User: The target is a maleylpyruvate isomerase family mycothiol-dependent enzyme from Arsenicicoccus dermatophilus.

Target sequence: MNHLWTAVADLRGRLADDLATLGEEQWRSPSWCAGWTVEDVVAHLSASASTSPLGFVTGLAAAGLRRDRHTAAGVAANRGATPSQTFERYGRLMTSTLAPPGPTATWLGEIVVHGEDIRRPLGLTGDCPRDLLRTVAVLYQRSDLAAGSRSRIRGLRLQATDDAWTHGRGELVEGPLLSLVLAMTGRGGACADLTGPGVPTLLSRCSLPPAHGDPGEPALTSRRSVAA

Starting minibinder: DDDDDDDDDDAAKASLKKLEKYDDKGALEVVKKLFLDRVKKNDDLDGVVKTAFFFLGYIDNDDVADELFDFMMDVLLPLIR

Co-folded model of the target and the binder:
């Protein structure tokens, strides 16, 4: 098995440990994905872990090439009648190597980022190995497959304060590597952990705090995006 | 033992490096040809789609990326009925 998939399985398991502590109210509470509850994010992770690259294209075609509809259909198909059933489906996918198309590191980034979409609003703390965060950051600086991450940081100089990773030129944005990774994917809440003259620019390119509205649509990204 | 999954990503990375000598339009035409050649072999469509999206993420021009996406869909949709 690819060692990146082993890391994905480990991080899926760490998230499962956190999810096992939640009551039904927490399952129904908002996540950092606009319009999605914690349960919706978990269902989305299950959808991604049960879709092959060709299956993703087939599903996208069935959704009329509408990325938002394709994503919503996957969430609906992977929610159970109860949060317990949704959690059980997720639990059966820990070692799955099925994924939408793209580099394998994309799916490492997905469990890191969506893990924080759950943990941050619940006041929980994740612990991702720094080398895995660096792998994700390097992918996100080179590719827009994950919510337009490379385009979002154009013209900025990002510098981790807890790792050697740095990227780009321009006004400085610095802080914890995890917070930089989250902001690269448009999670504006992560900018609260960042400092530097570039932060207002980066924040202006991010989603507003998750307070209201329908489920998030990837309307700001090109049709090539495969990850939220 | 664990080389099989890495081989696809390594091959895509090597192809990406070779494309650096082309402007975006030239690179697009090379990727289209590579995509068509692999689809005609039809022995690993999952791998073909995986590699194609690797290239889609790399292309740093939204119009060029949209053109590749449309081209890929036009080729794939008749095959997945």

Model: All structures here are computed, and every verdict on binding is a prediction from a modeled interface score, not a measurement.

User: What do the binder mutations A12→N, V49→T and Y58→F do?

Model: The variant is inferior by the score, so the starting design remains the current lead. Position 12 makes no steady contact either way. The more polar T49 keeps target P53 and P101 but loses V57. F58 retains its backbone hydrogen bond to target R150 and adds packing on P103, R142 and S143. Elsewhere, hydrogen bonds from binder K50 to target T104 and binder G57 to target R150 disappear, which may outweigh that gain.

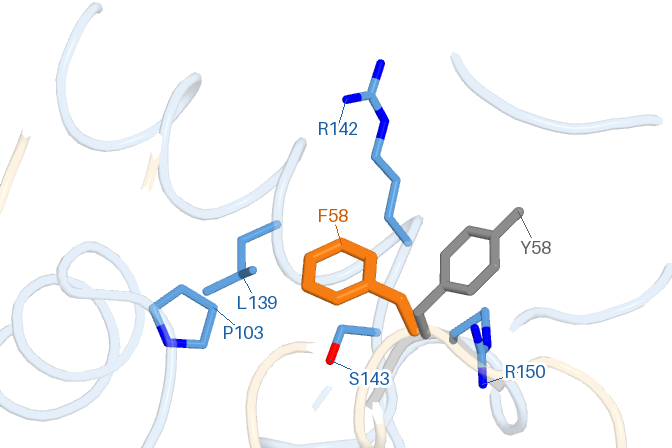
Y58→F near target P103, R142, S143 and R150, with the old side chain gray, the new one orange and target residues blue. Dashes in these pictures mark polar contacts in a single prediction; the description keeps to bonds found in a majority of the models.

User: How about D2→M with D70→W?

Model: By the score it is far inferior, and no reliable pose emerges. Binder D2 only grazes target M1 and N2, but D70, in helix 4, forms a salt bridge with target R223. Tryptophan cannot supply that charge, which is one plausible cause.

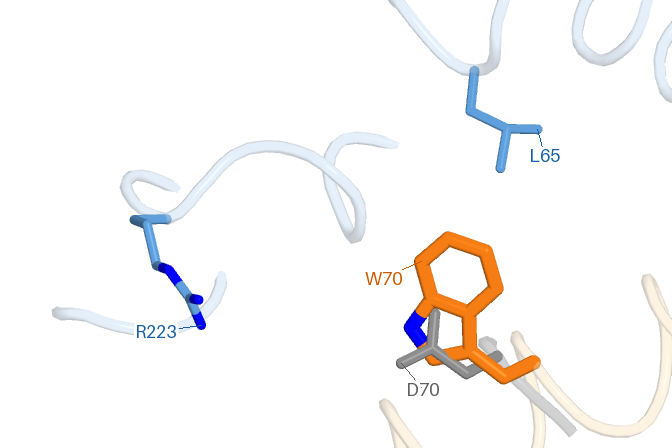
D70→W beside target L65 and R223.

User: And F54→V with I80→Y?

Model: This pair also scores as far inferior. Binder V54 still meets target P103 and adds G102. At the end of helix 4, Y80 keeps target L54 and T58 but loses V57, so a bulky, polar-tipped ring may fit that hydrophobic patch poorly. Binder K50 again loses its bond to target T104.

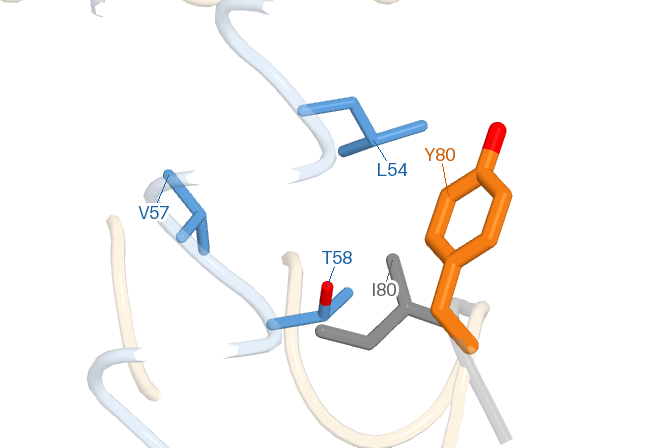
I80→Y with target L54, V57 and T58.

User: What happens with L56→W and F69→M?

Model: The score puts it far below the current lead. Binder W56 spreads over target L145, R223 and R224 but gives up the backbone hydrogen bond to R224. Where F69 rests against target L60 and R223, methionine just brushes L60. The added bulk at 56 apparently cannot make up for these losses.

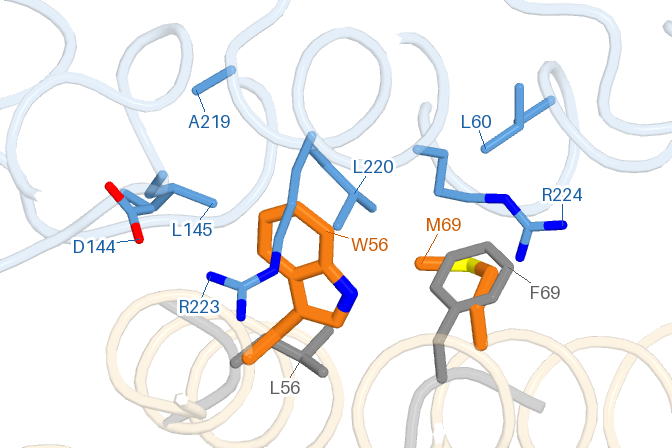
L56→W and F69→M among target L60, L145, R223 and R224.

User: What about D66→L and M73→I?

Model: The result is far inferior by the score. Binder position 66 loses its faint contact with target R223, and the branched I73 sits on target A61 and L65 instead of V57 and L65. The pose shifts, breaking backbone hydrogen bonds from binder G57 to target D144 and R150, and from binder Y58 to R150. That loss may matter more than either local change.

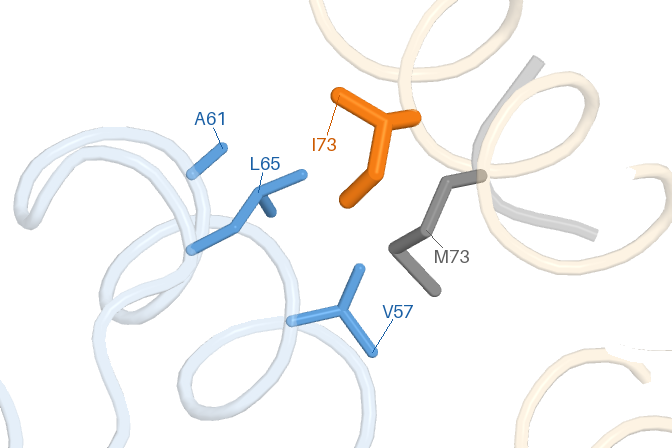
M73→I next to target V57, A61 and L65.

User: How do K13→E and D46→Q fare?

Model: They are superior by the score, and this variant becomes the current lead. Binder K13 has no steady partner, whereas E13 forms a salt bridge with target R142, putting a negative charge near the arginine. In helix 3, the longer, neutral Q46 keeps the hydrogen bond to the backbone of target L54, trades packing on P53 for L54, and adds a hydrogen bond to S52. Either mutation, or both, could account for the gain.

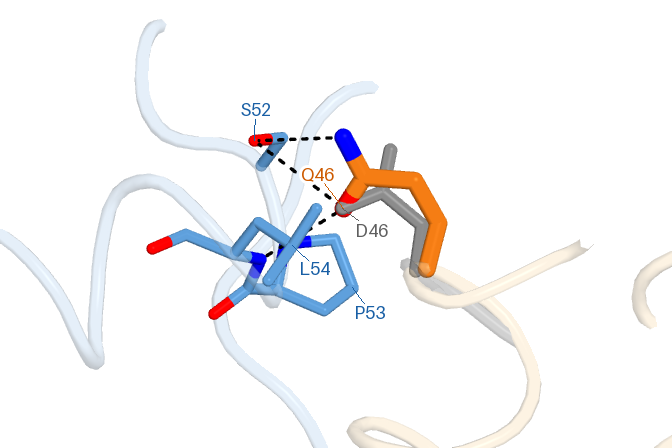
D46→Q with target S52, P53 and L54.

User: What do D3→E, K50→Q and L77→I do on top of that?

Model: They make it inferior by the score. Binder E3 moves from target N2 to M1, and I77 settles against target A61. Q50 keeps a hydrogen bond to the backbone of target G102 but loses the backbone-to-backbone one, along with the bond to T104. Lysine's reach and charged tip may suit this loop better.

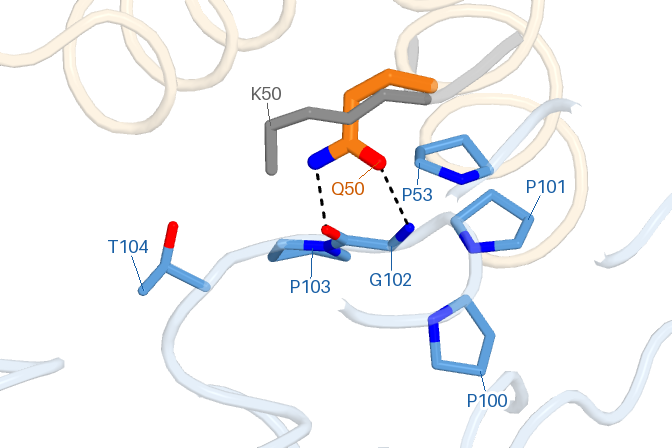
K50→Q beside target P53, P101, G102 and T104.

User: And L16→I, F54→Y and F55→I?

Model: The score rates this set superior, so it joins E13 and Q46 in the current lead. Binder position 16 still only skims target R142, and 55 has no steady target contact. Y54 keeps an aromatic ring on target P103, a favorable pairing with proline, and extends to G102. Binder D2 also gains contacts with target M1 and N2. No single mutation can be credited.

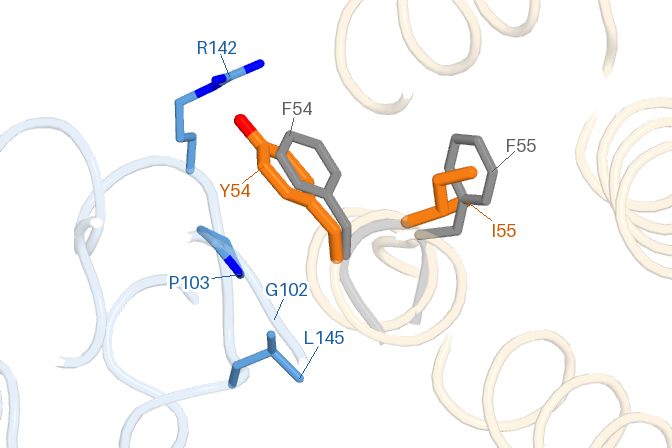
F54→Y and F55→I near target G102, P103, R142 and L145.

User: What comes of D5→E, G57→M and D62→P?

Model: A far inferior design, by the score. Binder E5 touches target W5 without the former hydrogen bond, and P62 loses the salt bridge to target R224. M57 packs against target G102 and L145 but forfeits glycine's backbone bonds to D144 and R150. Having no side chain probably lets glycine bring the end of helix 3 close enough to make them.

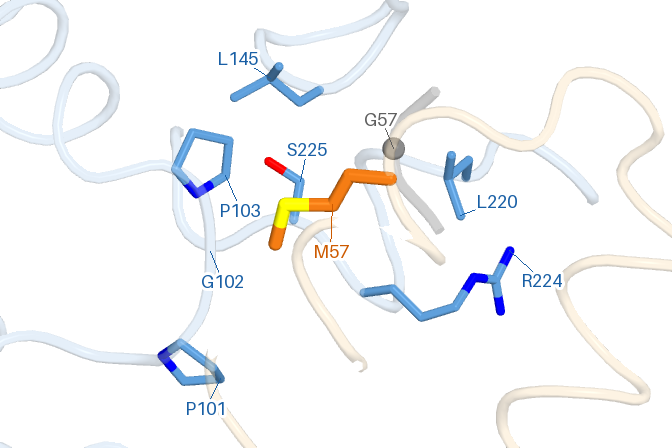
G57→M among target G102, P103, L145 and R224.

User: How about I16→V, A65→E and L76→K?

Model: The score is far inferior, and the binder cannot be placed with confidence. In the current lead, I16 hardly reaches target R142, A65 lies against target R224 and L76 against target V57. Putting charges at those two nonpolar packing positions is a plausible cause.

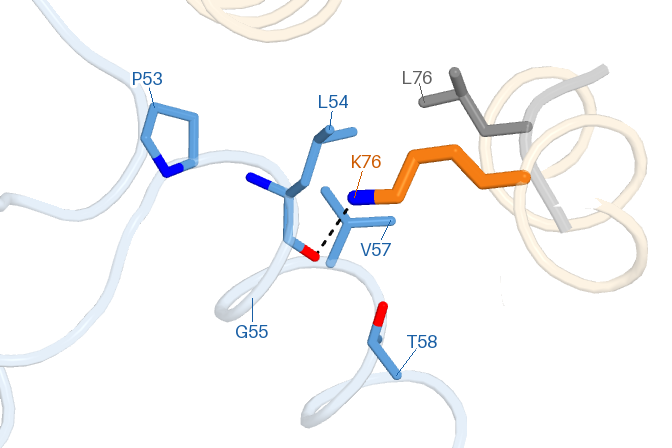
L76→K near target L54, V57 and T58.

User: What about F53→E with Y54→F?

Model: This ranks far inferior, with no dependable pose. Binder F53 normally nests among target F56, P101 and V226, a nonpolar site ill suited to glutamate. F54 just restores the starting residue over target P103, so suspicion falls mainly on position 53.

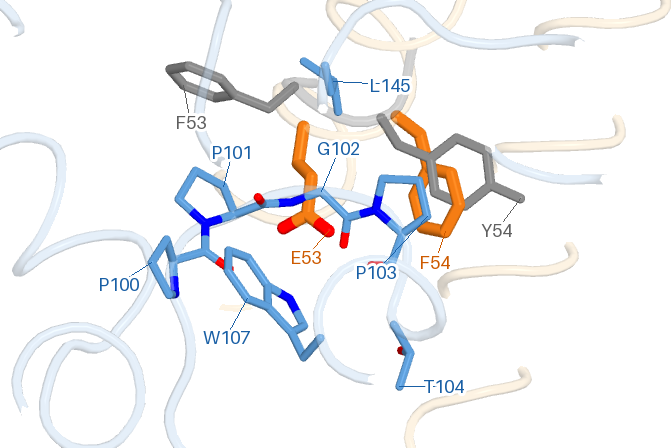
F53→E and Y54→F overlaid on the earlier design's pose, near target P101, G102 and P103.

User: And E13→R, F53→I and D66→N?

Model: Again the score is far inferior and the pose uncertain. Binder R13 replaces the salt-bridge partner of target R142 with a like charge. I53 stays hydrophobic but may not fill the space among target F56, P101 and V226. Binder D66 has little contact to lose, so the other two are likelier causes.

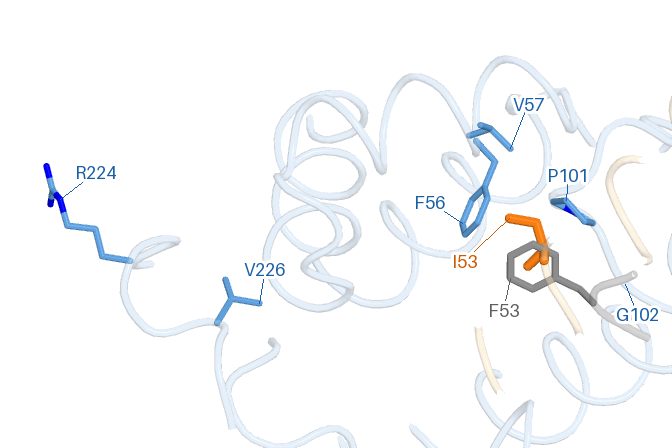
F53→I with target F56, P101 and V226.

User: What do D9→A, L45→F and Y54→W give?

Model: A far inferior score, without a trustworthy pose. Alanine cannot make the side-chain hydrogen bonding that binder D9 offers target T104. The larger F45 and W54 might also crowd target L54 and P103, respectively, but these effects cannot be separated.

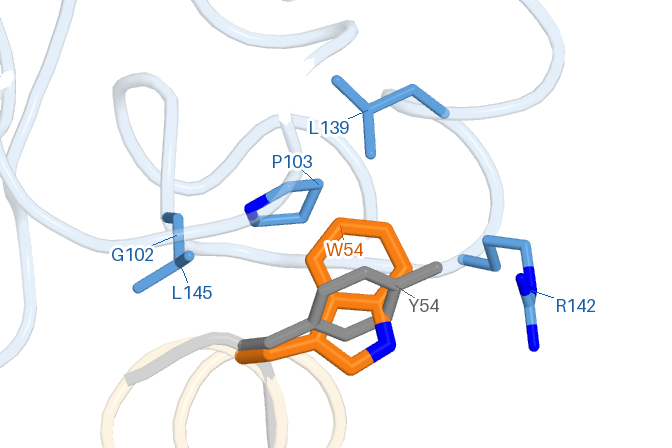
Y54→W overlaid on the earlier design's pose, beside target G102, P103 and R142.

User: How do V49→F, K50→R and Y54→A compare?

Model: They are far inferior by the score. Binder F49 trades target P101 for V57, and A54 retains only target P103. R50 touches target G102 but loses lysine's hydrogen bonds to G102 and T104, suggesting that positive charge alone is not enough. Together they loosen the modeled hold on this loop.

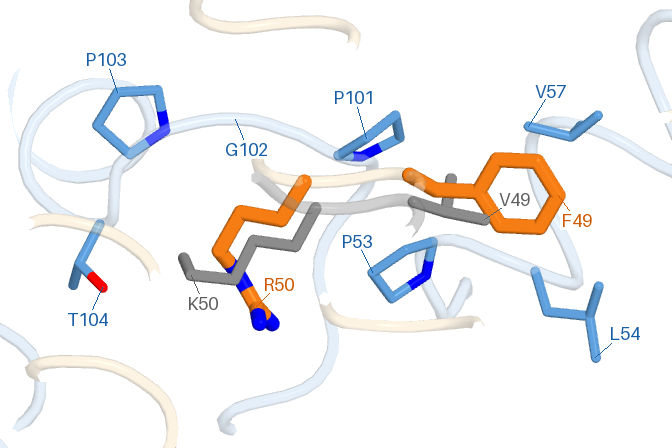
V49→F and K50→R with target P53, V57, P101, G102 and T104.

User: What about D2→S and D66→R?

Model: The score marks this pair as far inferior. Binder S2 keeps a backbone bond to target N2 and packing on T97, but loses the other contacts with M1, N2 and W5. R66 finds no steady partner, and binder F69 and D70 both lose target R223. Repulsion from the target's arginines could explain that.

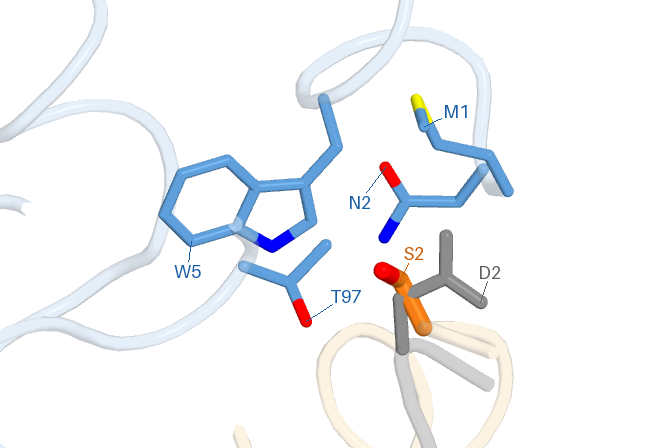
D2→S near target M1, N2, W5 and T97.

User: And Y58→F with D62→S?

Model: The score is essentially unchanged, so the current lead stays. Binder F58 keeps the backbone bond to target R150 and packs on R142 and S143, so the hydroxyl seems dispensable. S62 loses the salt bridge to target R224, but binder D66 now pairs with R223 and R224, perhaps compensating.

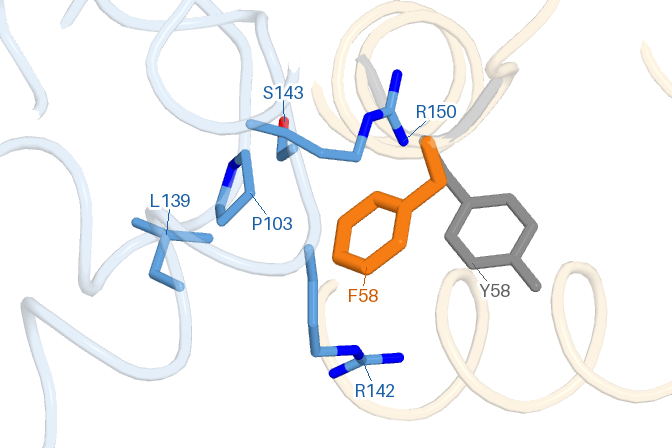
Y58→F beside target R142, S143 and R150.

User: What happens with D6→E and V49→T?

Model: They come out about level by the score and are not carried forward. Binder E6 loses the hydrogen bond to target N2. T49, similar in shape to valine, holds target P53 and P101 but lets go of L54. Since T49 and F58 each appear in a level variant, round one's setback may reflect A12→N, the combination or the earlier background.

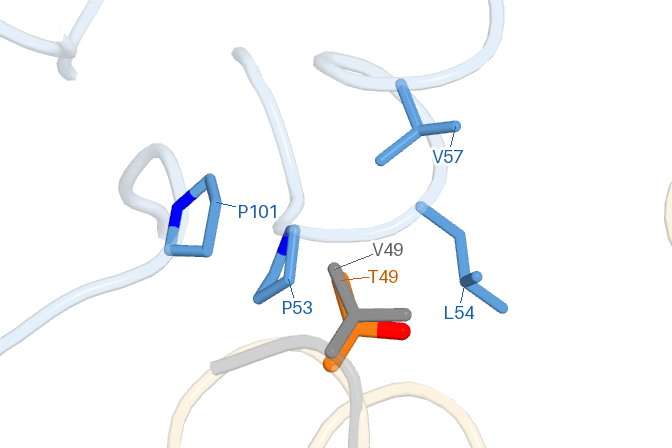
V49→T with target P53, L54, V57 and P101.

User: How about D5→L, V49→F and Y58→W?

Model: By the score this is far inferior, and no convincing pose is found. Binder L5 cannot make aspartate's hydrogen bond to target W5. F49 adds bulk by target P53 and P101, and W58 could disturb the backbone bond to target R150. Both variants carrying F49 fare badly, though neither isolates it.

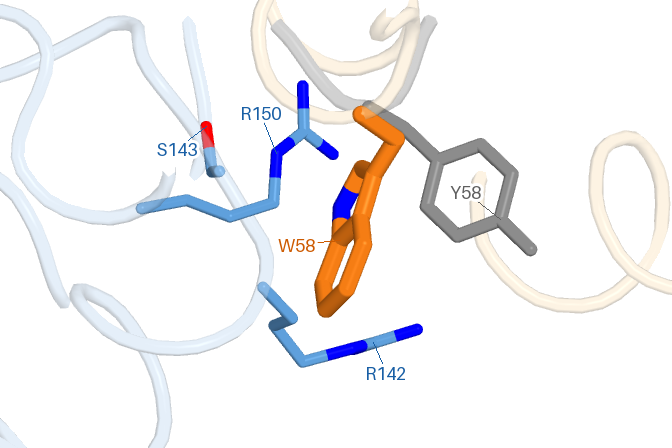
Y58→W overlaid on the earlier design's pose, near target R142, S143 and R150.

User: Which design is best overall, and what does this target want from a binder?

Model: The round eight design, carrying K13→E, L16→I, D46→Q, F54→Y and F55→I, is far superior to the start by the score and has a confidently predicted interface.

Its sequence: DDDDDDDDDDAAEASIKKLEKYDDKGALEVVKKLFLDRVKKNDDLQGVVKTAFYILGYIDNDDVADELFDFMMDVLLPLIR

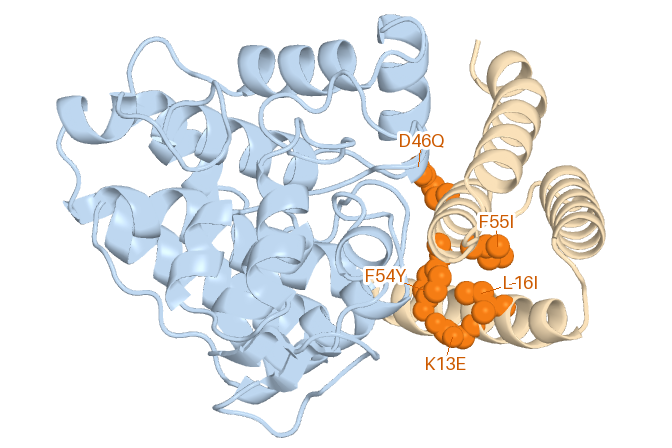
The final complex, with the target pale blue, the binder pale orange and side chains that differ from the start as orange spheres.

Because mutations come in groups, each position's role is an inference. The predictions favor a binder built around helix 3: Q46 bonding to target S52 and L54, a compact valine or threonine at 49, and K50 bonding to target G102 and T104. They also favor F53 among target F56, P101 and V226, tyrosine or phenylalanine at 54 over target P103, and G57, whose backbone joins those of binder residues 56, 58 and 59 in engaging target D144, R150 and R224.

Helix 4 adds nonpolar packing through F69, M73, L76 and I80 against the target's V57 to L65 stretch. Around this core, the predictions favor acids: binder D2, D5 and D9 for the target's N-terminus and T104, E13 for target R142, D60 for target R150 and R154, and D62 or D66, with D70, for target R223 and R224.

They disfavor positive charges facing those arginines, charges at the nonpolar packing positions, extra bulk at 49, 56 or 57, and changes that trade backbone hydrogen bonds for more packing.